An aspartate juts from a helix of the target, a MarR family transcriptional regulator from Limosilactobacillus, and the starting antibody Fv gathers hydrogen bonds around it. Every structure and binding outcome here is a computed prediction, with no measured affinity behind it.

Target: MKSKRLPTQDYIGPQIKTLSILIEKKMNAQLVANGINLTGTQISILAFLYDHQKTVTQKEIELKFKISHPTVREIIRRLVALNVVETTTSDQDRRQILLMLSTQGQKFMKENLKIIQDPAKKMESRLRDNIRESDYEIFQQVLHQMINNLQ

Starting design: VH: EVQLVESGGGLVQPGGSLRLSCAASGFTVSSFWMNWVRQAPGKGLEWVGEIGSSLSDGTTHYAESVKGRFTISRDDSKNSLYLQMNSLKTEDTAVYYCARGNYPLYAYDEEDVYKAPWGQGTTVTVSS VL: DIVMTQTPLSLSVTPGQPASISCKSSQSFKGKSASRFVNWVLQKPGQSPQRLIYENSFRASGVPDRFSGSGSGTDFTLKISRVEAEDVGVYYCMQDALLTTFGQGTKLEIK

Structure prediction before any mutation:
Amino acid sequence: MKSKRLPTQDYIGPQIKTLSILIEKKMNAQLVANGINLTGTQISILAFLYDHQKTVTQKEIELKFKISHPTVREIIRRLVALNVVETTTSDQDRRQILLMLSTQGQKFMKENLKIIQDPAKKMESRLRDNIRESDYEIFQQVLHQMINNLQ
Amino acid sequence: EVQLVESGGGLVQPGGSLRLSCAASGFTVSSFWMNWVRQAPGKGLEWVGEIGSSLSDGTTHYAESVKGRFTISRDDSKNSLYLQMNSLKTEDTAVYYCARGNYPLYAYDEEDVYKAPWGQGTTVTVSS
Amino acid sequence: DIVMTQTPLSLSVTPGQPASISCKSSQSFKGKSASRFVNWVLQKPGQSPQRLIYENSFRASGVPDRFSGSGSGTDFTLKISRVEAEDVGVYYCMQDALLTTFGQGTKLEIK
């Protein structure tokens, strides 16, 4: 007897979305457990600014992270409120918003580099639990192809 | 330990081309922003350009004086940085240095991050 | 491009005495933290340049505490509280807020 399930229940899209949400939740919880009250996305933006050591435009953030203009504006507003990011306008083009790490943001990144760098490694290890290496390698190849199919 | 060694300098006529190399050891070049800086005889330092880390997708920027003529590239398999110089002018005569720049996202060698190493330089002479 | 203008271009100092080098930018570095884009570089005779001060006021690894940087807006200063013989060389201020630019350099010599 067939179970009554929605036709899309076994589709890979909803399952990938569920996995992404679980990854994000656990990454954020790990940051909070280490006393970091920033999301993974906020940390990624701070890391990008830290790597540059220069001013960066809001448009560069949008393009790098593939995030919409309104969403980037909100993320930046929150980072400014936390005093880890500063903004200014260009003297040559006042519509252009320039971002930089504040002194506090620079210090935060320097002091927390190892904690920030290791969450992805720990998550990767946890995702591999009870999965044969050969199966994981095949999954990575399939996932890469699916991403390419949507570009 | 951490070293940068430039090579490929020499004498070239105006309008000619030359490719400089910078071999890195003791660190991974793609983890850092890398710079070319030059110093004309008896003059001060002049920034030439930069290439971004892997996090920045290898984005390049150039000084206005060399834009369109010089190209910075990186070969990760050789852990090396390159400066391709075309349409050379006599004012391009200088010692060329490569230098490590920005802090890497994934570096665990904290002492090396703050050293900001420079190479020893390679001399380019543009003269007829 | 932001022009960095150093004064003096040459210093002759008796060992043990202080030294001060000024750097002025053609544009103000606006923002509470924007001064951190100013750095200082030292080139000793016959050597490659080396970073001395980063983020306006932080000493690079191995730099003695007699070196200090400060400033804001358009005006930045490098101070050496007591000059020693090993401090001989050319000092450059630089900025990297946009594209990187260097000052002209200040040659420090011992009397």
């Amino acid at each position: 007897m067939k179970s009554k399930r929605l036709p899309t229940q076994d589709y890979i899209g909803p399952q990938i979305k569920t996995l992404s949400i679980l990854i994000e939740k656990k990454m954020n919880a790990q940051l909070v457990a280490n006393g970091i009250n920033l999301t993974g996305t906020q940390i990624s933006i701070l890391a990008f600014l830290y790597d540059h050591q220069k001013t960066v435009t809001q448009k560069e953030i949008e393009l790098k992270f593939k995030i919409s203009h309104p969403t980037v504006r909100e993320i930046i507003r929150r980072l400014v409120a936390l005093n880890v990011v500063e903004t200014t306008t260009s003297d040559q083009d006042r519509r252009q918003i320039l971002l930089m790490l504040s002194t506090q943001g620079q210090k935060f990144m320097k002091e927390n580099l190892k904690i920030i760098q290791d969450p992805a490694k720990k998550m990767e290890s946890r995702l591999r639990d009870n999965i044969r290496e050969s199966d994981y390698e095949i999954f990575q190849q399939v996932l890469h192809q699916m991403i390419n199919n949507l570009q | 330990e951490v070293q940068l060694v430039e090579s490929g300098g020499g004498l070239v006529q105006p309008g000619g081309s030359l490719r400089l190399s910078c071999a890195a050891s003791g660190f991974t070049v793609s983890s850092f922003w890398m710079n070319w800086v030059r110093q004309a005889p008896g003059k001060g330092l002049e920034w030439v350009g930069e290439i971004g880390s892997s996090l920045s997708d290898g984005t390049t920027h150039y000084a206005e004086s060399v834009k369109g003529r010089f190209t910075i590239s990186r070969d990760d398999s050789k852990n090396s940085l390159y400066l391709q110089m075309n349409s050379l002018k006599t004012e391009d005569t200088a010692v060329y240095y490569c230098a490590r720049g920005n802090y890497p996202l994934y570096a665990y060698d904290e002492e090396d991050v703050y050293k900001a190493p420079w190479g020893q330089g390679t001399t380019v002479t543009v003269s007829s | 491009d932001i022009v960095m203008t150093q004064t003096p271009l040459s210093l002759s100092v008796t060992p043990g005495q202080p030294a001060s080098i000024s750097c002025k930018s053609s544009q103000s570095f606006k923002g509470k933290s924007a001064s951190r884009f100013v750095n200082w570089v030292l080139q000793k005779p016959g050597q490659s340049p080396q970073r001395l001060i980063y983020e306006n006021s932080f000493r690079a690894s191995g730099v003695p505490d007699r070196f200090s940087g400060s400033g804001s807006g358009t005006d930045f200063t490098l101070k050496i509280s007591r000059v020693e013989a090993e401090d001989v060389g050319v000092y450059y201020c630089m900025q990297d807020a946009l594209l990187t630019t260097f000052g002209q350099g200040t040659k420090l010599e011992i009397k």

Numbering runs sequentially along each chain, rather than by an antibody scheme. Binder residues are marked VH or VL; unmarked residues, like that aspartate, Asp51, belong to the target.

## Mutant 1

VH Leu55 rests against Phe48 and Asp51, its backbone hydrogen-bonded to Lys64, while VL Leu99 grazes Lys54. Does changing VH leucine 55 to phenylalanine and VL leucine 99 to proline weaken or strengthen predicted binding?

Result: It strengthens it, and both edits enter the running best. VH Phe55 keeps the old contacts and adds Ala47. VL Pro99 makes no lasting contact, and backbone hydrogen bonds disappear between VL Ala97 and Thr55 and between VL Leu98 and Lys54. The aromatic ring may cover the helix better, but neither edit can be credited alone.

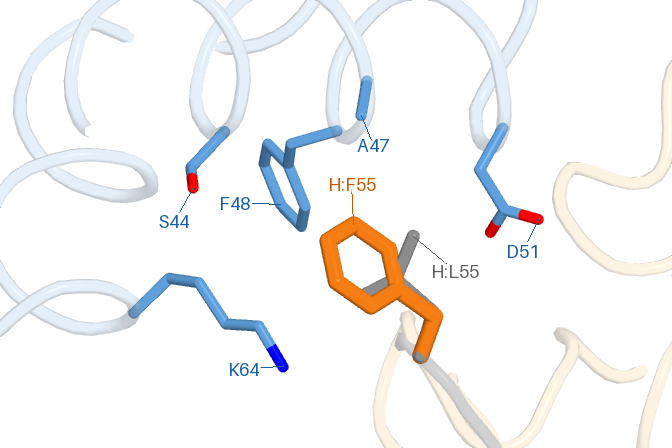
VH leucine 55 (gray) to phenylalanine (orange), with target Ser44, Ala47, Phe48, Asp51 and Lys64 (blue). Here and below, any dashes link polar atoms that lie close in one sampled model; the discussion ignores those that don't recur across predictions.

## Mutant 2

VL Glu55 forms a salt bridge with Lys110 and lies against Gln106, hydrogen-bonding to it. How would changing VL glutamate 55 to histidine alter the interaction?

Result: It would be expected to weaken it, so the running best stands. No reliable pose emerges, but histidine lacks the negative charge that complements Lys110, a likely cost.

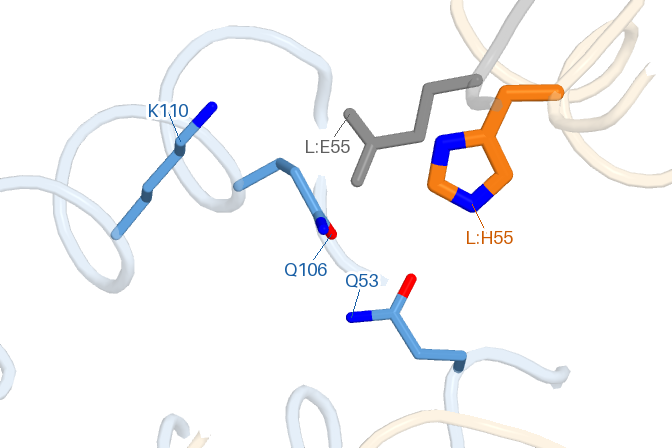
VL glutamate 55 to histidine, with target Gln53, Gln106 and Lys110.

## Mutant 3

VL Phe37 leans on Lys54 and Met100. What is the predicted effect on binding of VL phenylalanine 37 to threonine?

Result: Negative, and strongly so. The edit is dropped. The complex cannot be placed with confidence; presumably a short, polar side chain cannot cover the methionine and the lysine's hydrocarbon stem as the ring does.

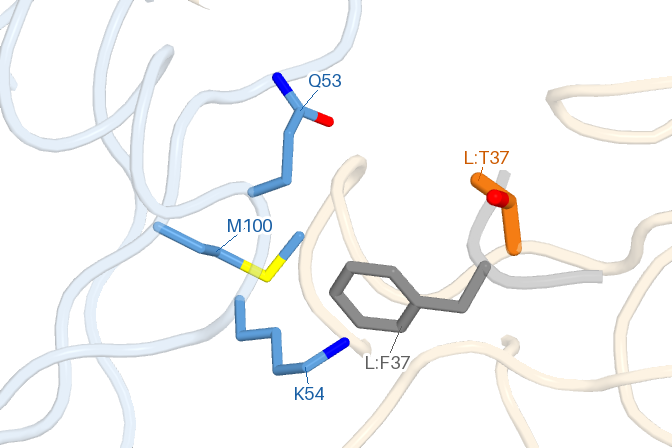
VL phenylalanine 37 to threonine, overlaid on the earlier pose, with target Gln53, Lys54 and Met100.

## Mutant 4

VH Trp33 lies against Asp51 and His52, hydrogen-bonding to the aspartate's side chain and backbone. Does changing VH tryptophan 33 to asparagine weaken or strengthen binding?

Result: It greatly weakens predicted binding, and tryptophan stays. There is no dependable structure to inspect. Asparagine can donate hydrogen bonds, but probably lacks the indole's reach and broad face.

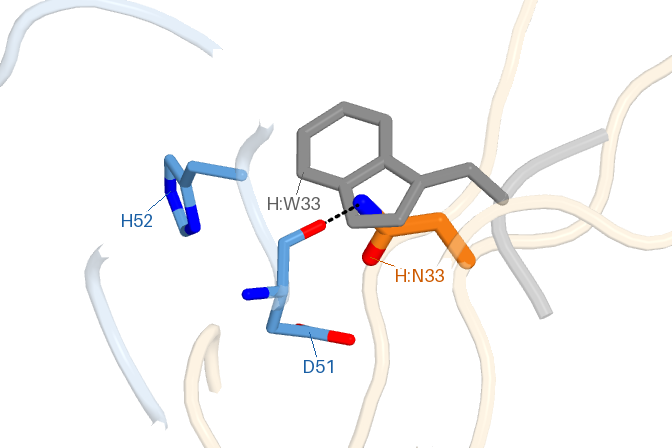
VH tryptophan 33 to asparagine, with target Asp51 and His52.

## Mutant 5

In the running best, VH Tyr114 sits against Lys110. How would changing VH tyrosine 114 to leucine affect the modelled interaction?

Result: It likely wouldn't change it, and the edit is not kept. Leucine makes no persistent contact, but VH Tyr103 now meets Lys110, which may compensate.

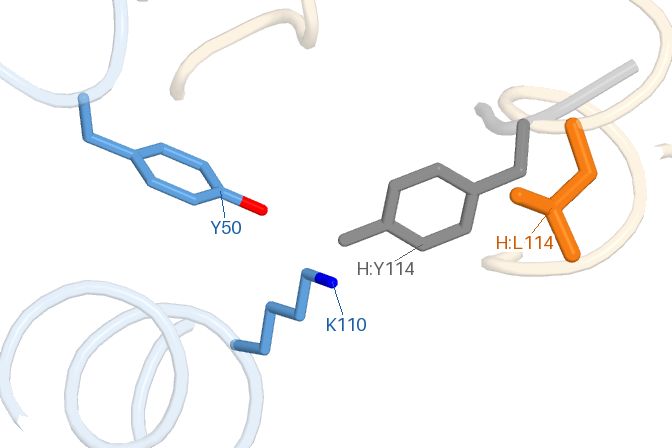
VH tyrosine 114 to leucine, with target Tyr50 and Lys110.

## Mutant 6

VL Ser33, in CDR-L1, nestles against Ser102 and Thr103 and hydrogen-bonds to Glu86 and Thr103. What is the computed effect on binding of VL serine 33 to histidine?

Result: Negative, by a wide margin, so serine remains. The pose is uncertain, but a ring plausibly cannot fit where the small hydroxyl makes its bonds.

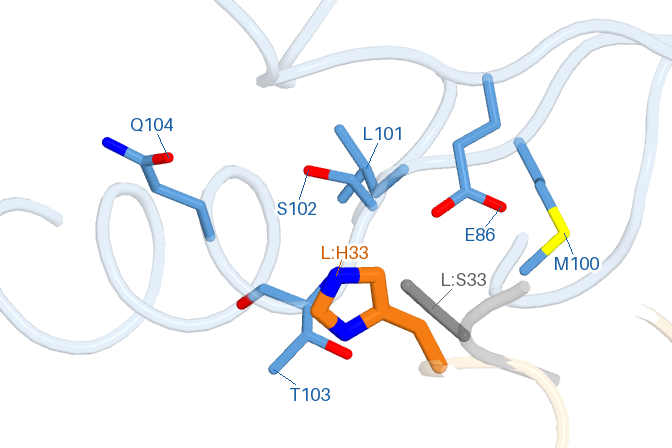
VL serine 33 to histidine, overlaid on the earlier pose, with target Glu86, Met100, Ser102 and Thr103.

## Mutant 7

Next door, VL Lys32 hydrogen-bonds to Glu86 through its backbone. Does changing VL lysine 32 to tyrosine weaken or strengthen predicted binding?

Result: It weakens it sharply, leaving the running best unchanged. No trustworthy pose results. Tyrosine has the same backbone, so the old contact alone does not explain this; losing positive charge near Glu86 or disturbing the loop might.

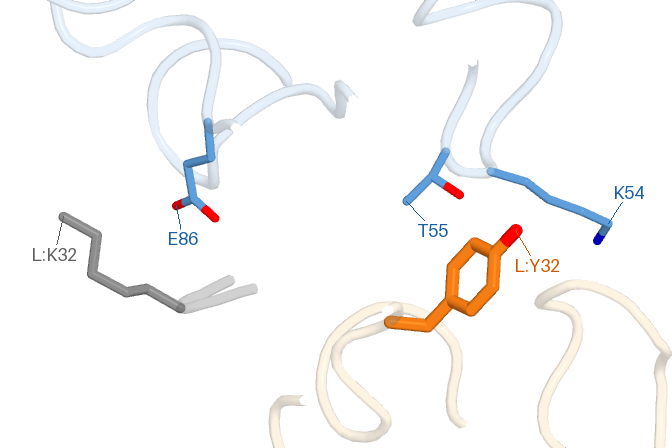
VL lysine 32 to tyrosine, overlaid on the earlier pose, with target Lys54, Thr55 and Glu86.

## Mutant 8

Return to VH Trp33, which covers Asp51 and His52 and bonds to the aspartate. How would changing VH tryptophan 33 to glutamine alter the interaction?

Result: It would weaken it, by prediction, and the edit is set aside. Glutamine only brushes Asp51 and Lys54, and VH Phe55 loses its packing against Asp51. The indole seems to support that neighboring contact as well as its own.

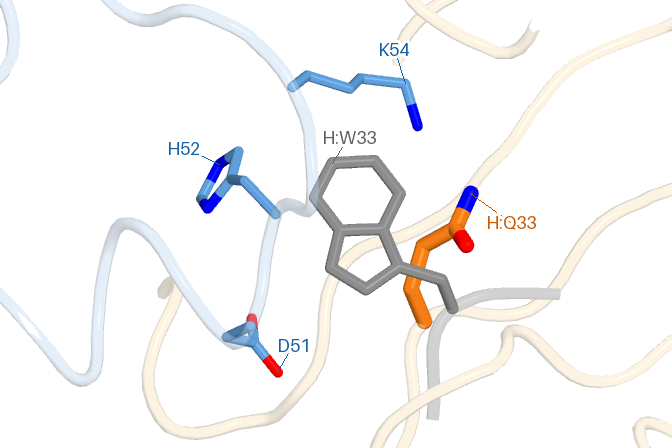
VH tryptophan 33 to glutamine, with target Asp51, His52 and Lys54.

## Mutant 9

VL Ser33 bonds to Glu86 and Thr103, while VL Phe37 covers Lys54 and Met100. What is the predicted effect on binding of VL serine 33 to glycine together with VL phenylalanine 37 to leucine?

Result: Strongly negative, and neither edit is kept. The binding geometry is unresolved. Glycine removes the hydroxyl and leucine the aromatic face, so either loss, or both, could be responsible.

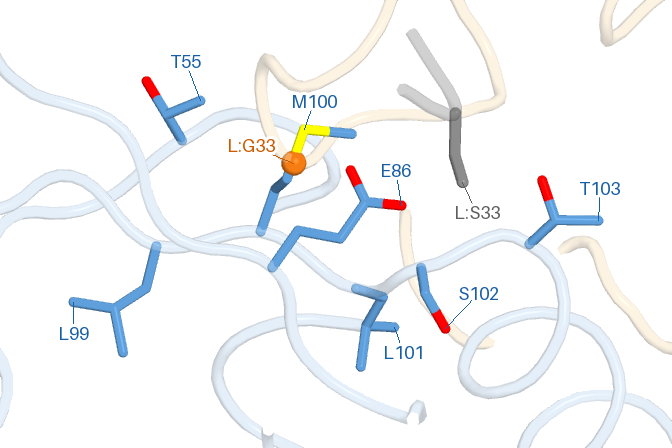
VL serine 33 to glycine, overlaid on the earlier pose, with target Glu86, Met100, Ser102 and Thr103.

## Mutant 10

Among the partners of VL Ser33, alongside Ser102 and Thr103, is the acidic Glu86. Does changing VL serine 33 to arginine weaken or strengthen binding?

Result: It severely weakens computed binding, so serine stays. No convincing pose appears. Opposite charge is apparently no substitute for a compact hydroxyl, a reading that also fits the histidine and glycine mutants.

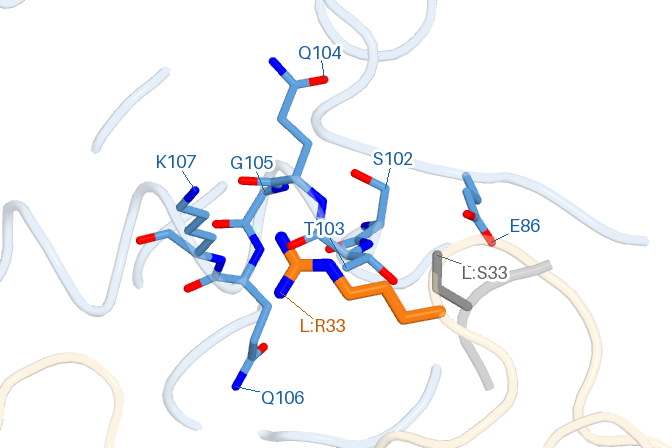
VL serine 33 to arginine, overlaid on the earlier pose, with target Glu86, Ser102, Thr103 and Gln106.

## Mutant 11

VH Trp33 offers Asp51 and His52 an aromatic surface, and the aspartate a ring NH. How would changing VH tryptophan 33 to histidine affect the predicted interaction?

Result: It would weaken it greatly, and the running best holds. The pose is again unreliable. With asparagine and glutamine also falling short, the position seems to need the indole's full size along with its donor.

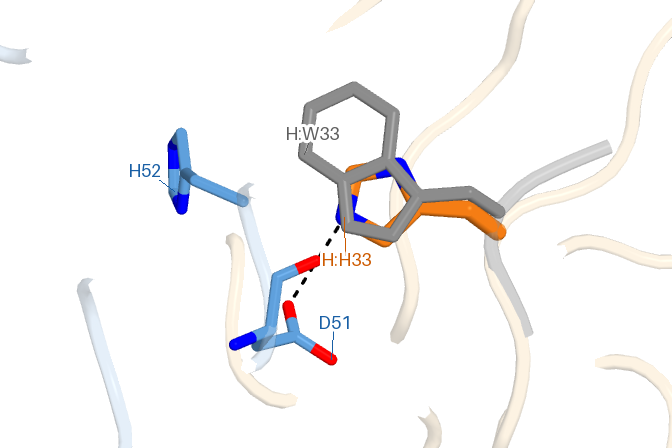
VH tryptophan 33 to histidine, with target Asp51 and His52.

## Mutant 12

VL Asp96, in CDR-L3, only skims Lys54. What is the predicted effect on binding of VL aspartate 96 to threonine?

Result: Positive, and this becomes the running best. Threonine just grazes Gln53 and Lys54. Elsewhere, VL Ala97 regains its backbone-to-backbone bond with Thr55, VH Ser56 bonds to His52, and VH Tyr106 meets Gln117. The benefit looks indirect, perhaps from the neutral, branched side chain settling the loop.

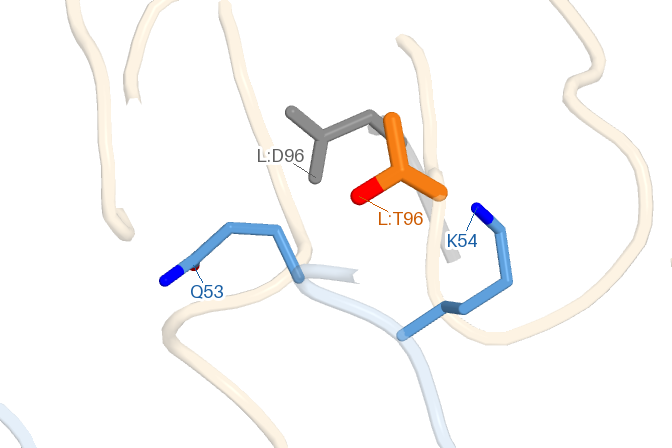
VL aspartate 96 to threonine, with target Gln53 and Lys54.

## Mutant 13

VL Gln27 lightly touches Asp91, and the VL Lys32 backbone bonds to Glu86. Does changing VL glutamine 27 to isoleucine and VL lysine 32 to tyrosine weaken or strengthen modelled binding?

Result: It weakens it, and both edits are dropped. Isoleucine has no stable contact, and tyrosine merely brushes Glu86. Also gone are the VL Lys30 salt bridge to Asp91, VL Ala34 packing with Met100, and the VH Ser56 bond to His52. CDR-L1 may have shifted, consistent with the earlier tyrosine mutant, though isoleucine could contribute.

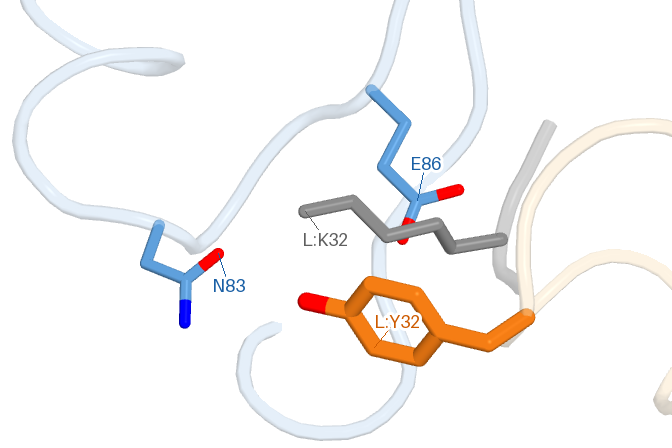
VL lysine 32 to tyrosine, with target Asn83 and Glu86.

## Mutant 14

VH Ser56, in CDR-H2, hydrogen-bonds to Asp51 and His52. How would changing VH serine 56 to histidine alter the interaction?

Result: It would be expected to weaken it, so serine is retained. Histidine bonds to Asp51 and presses against it, Phe48 and His52, while VH Glu50, VH Phe55 and VH Leu105 gain contacts. Yet the serine's bond to His52 is lost, as is the VH Trp33 bond to the Asp51 side chain. Those losses may outweigh the gains.

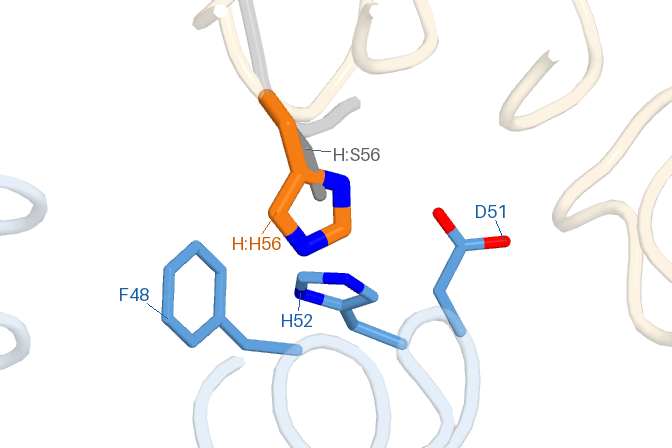
VH serine 56 to histidine, with target Phe48, Asp51 and His52.

## Mutant 15

VH Pro104, in CDR-H3, has only glancing contact with Tyr50 and Leu113. What is the computed effect on binding of VH proline 104 to serine?

Result: Positive, and the edit joins the running best. Serine touches the same residues just as faintly, so contacts do not explain the gain. Releasing proline's backbone constraint might let the loop sit more comfortably.

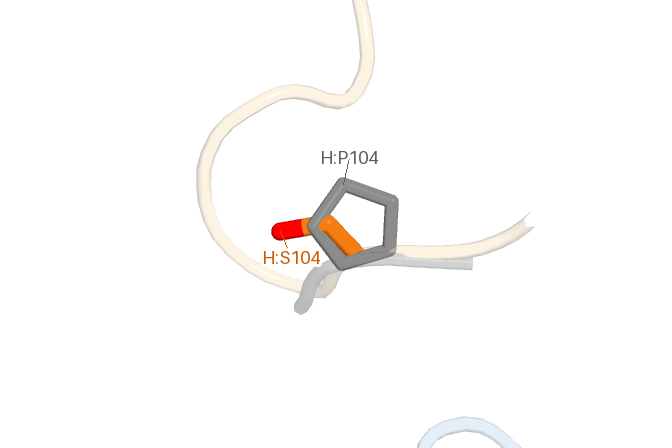
VH proline 104 to serine, with no target residue near enough to draw.

## Mutant 16

VH Leu105 tucks against Ala47, Tyr50 and Asp51, its backbone bonded to Gln117. Does changing VH leucine 105 to asparagine weaken or strengthen predicted binding?

Result: It weakens it, and leucine stays. Asparagine touches Ala47 and bonds to its backbone but gives up the other contacts, and VL Arg36 loses its packing with Leu101. A polar amide probably cannot replace the leucine's nonpolar coverage of this helix.

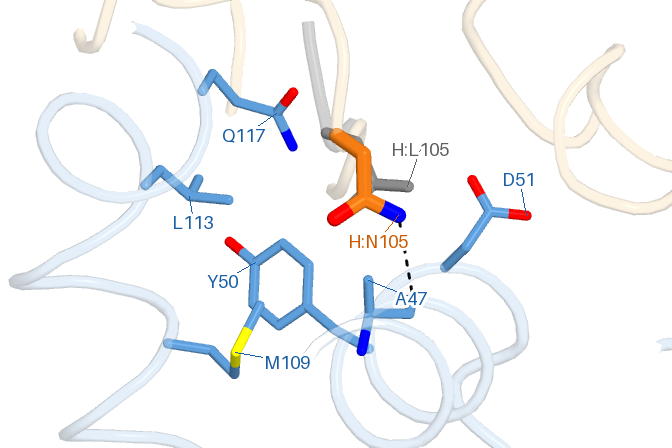
VH leucine 105 to asparagine, with target Ala47, Tyr50, Asp51 and Gln117.

## What the target wants

The overall best is mutant 15, carrying VH leucine 55 to phenylalanine, VH proline 104 to serine, VL aspartate 96 to threonine and VL leucine 99 to proline. It is predicted to bind far better than the start, with moderate confidence in its interface.

Final design: VH: EVQLVESGGGLVQPGGSLRLSCAASGFTVSSFWMNWVRQAPGKGLEWVGEIGSSFSDGTTHYAESVKGRFTISRDDSKNSLYLQMNSLKTEDTAVYYCARGNYSLYAYDEEDVYKAPWGQGTTVTVSS VL: DIVMTQTPLSLSVTPGQPASISCKSSQSFKGKSASRFVNWVLQKPGQSPQRLIYENSFRASGVPDRFSGSGSGTDFTLKISRVEAEDVGVYYCMQTALPTTFGQGTKLEIK

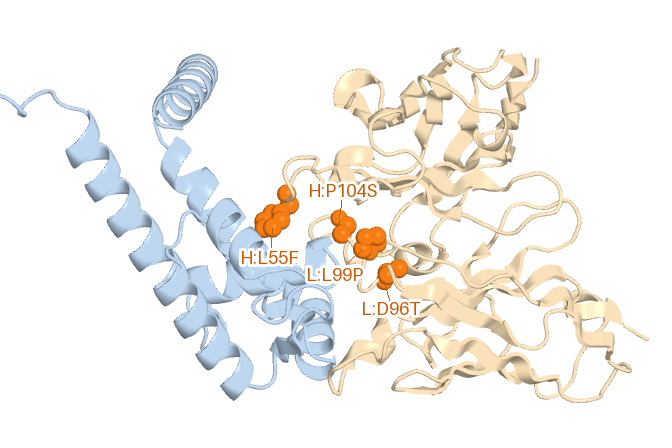
The final complex, with the target pale blue, the binder pale orange and side chains that differ from the start as orange spheres.

Around Asp51, the predictions favor a full indole at VH 33, a small hydroxyl at VH 56 and nonpolar packing at VH 105. Phenylalanine at VH 55 also appears to suit this helix, though it is tested only alongside proline at VL 99.

Across the rest of the site, they favor serine at VL 33 between Glu86 and Thr103, lysine at VL 32, an aromatic ring at VL 37 over Lys54 and Met100, and an acid at VL 55 facing Lys110. At the fringe, they prefer threonine at VL 96 and serine at VH 104, despite little direct contact. They argue against shrinking VH Trp33 or VL Phe37, making VH Leu105 polar, or putting bulky side chains in place of VL Ser33 and VH Ser56, even when the replacement offers complementary charge or extra contacts.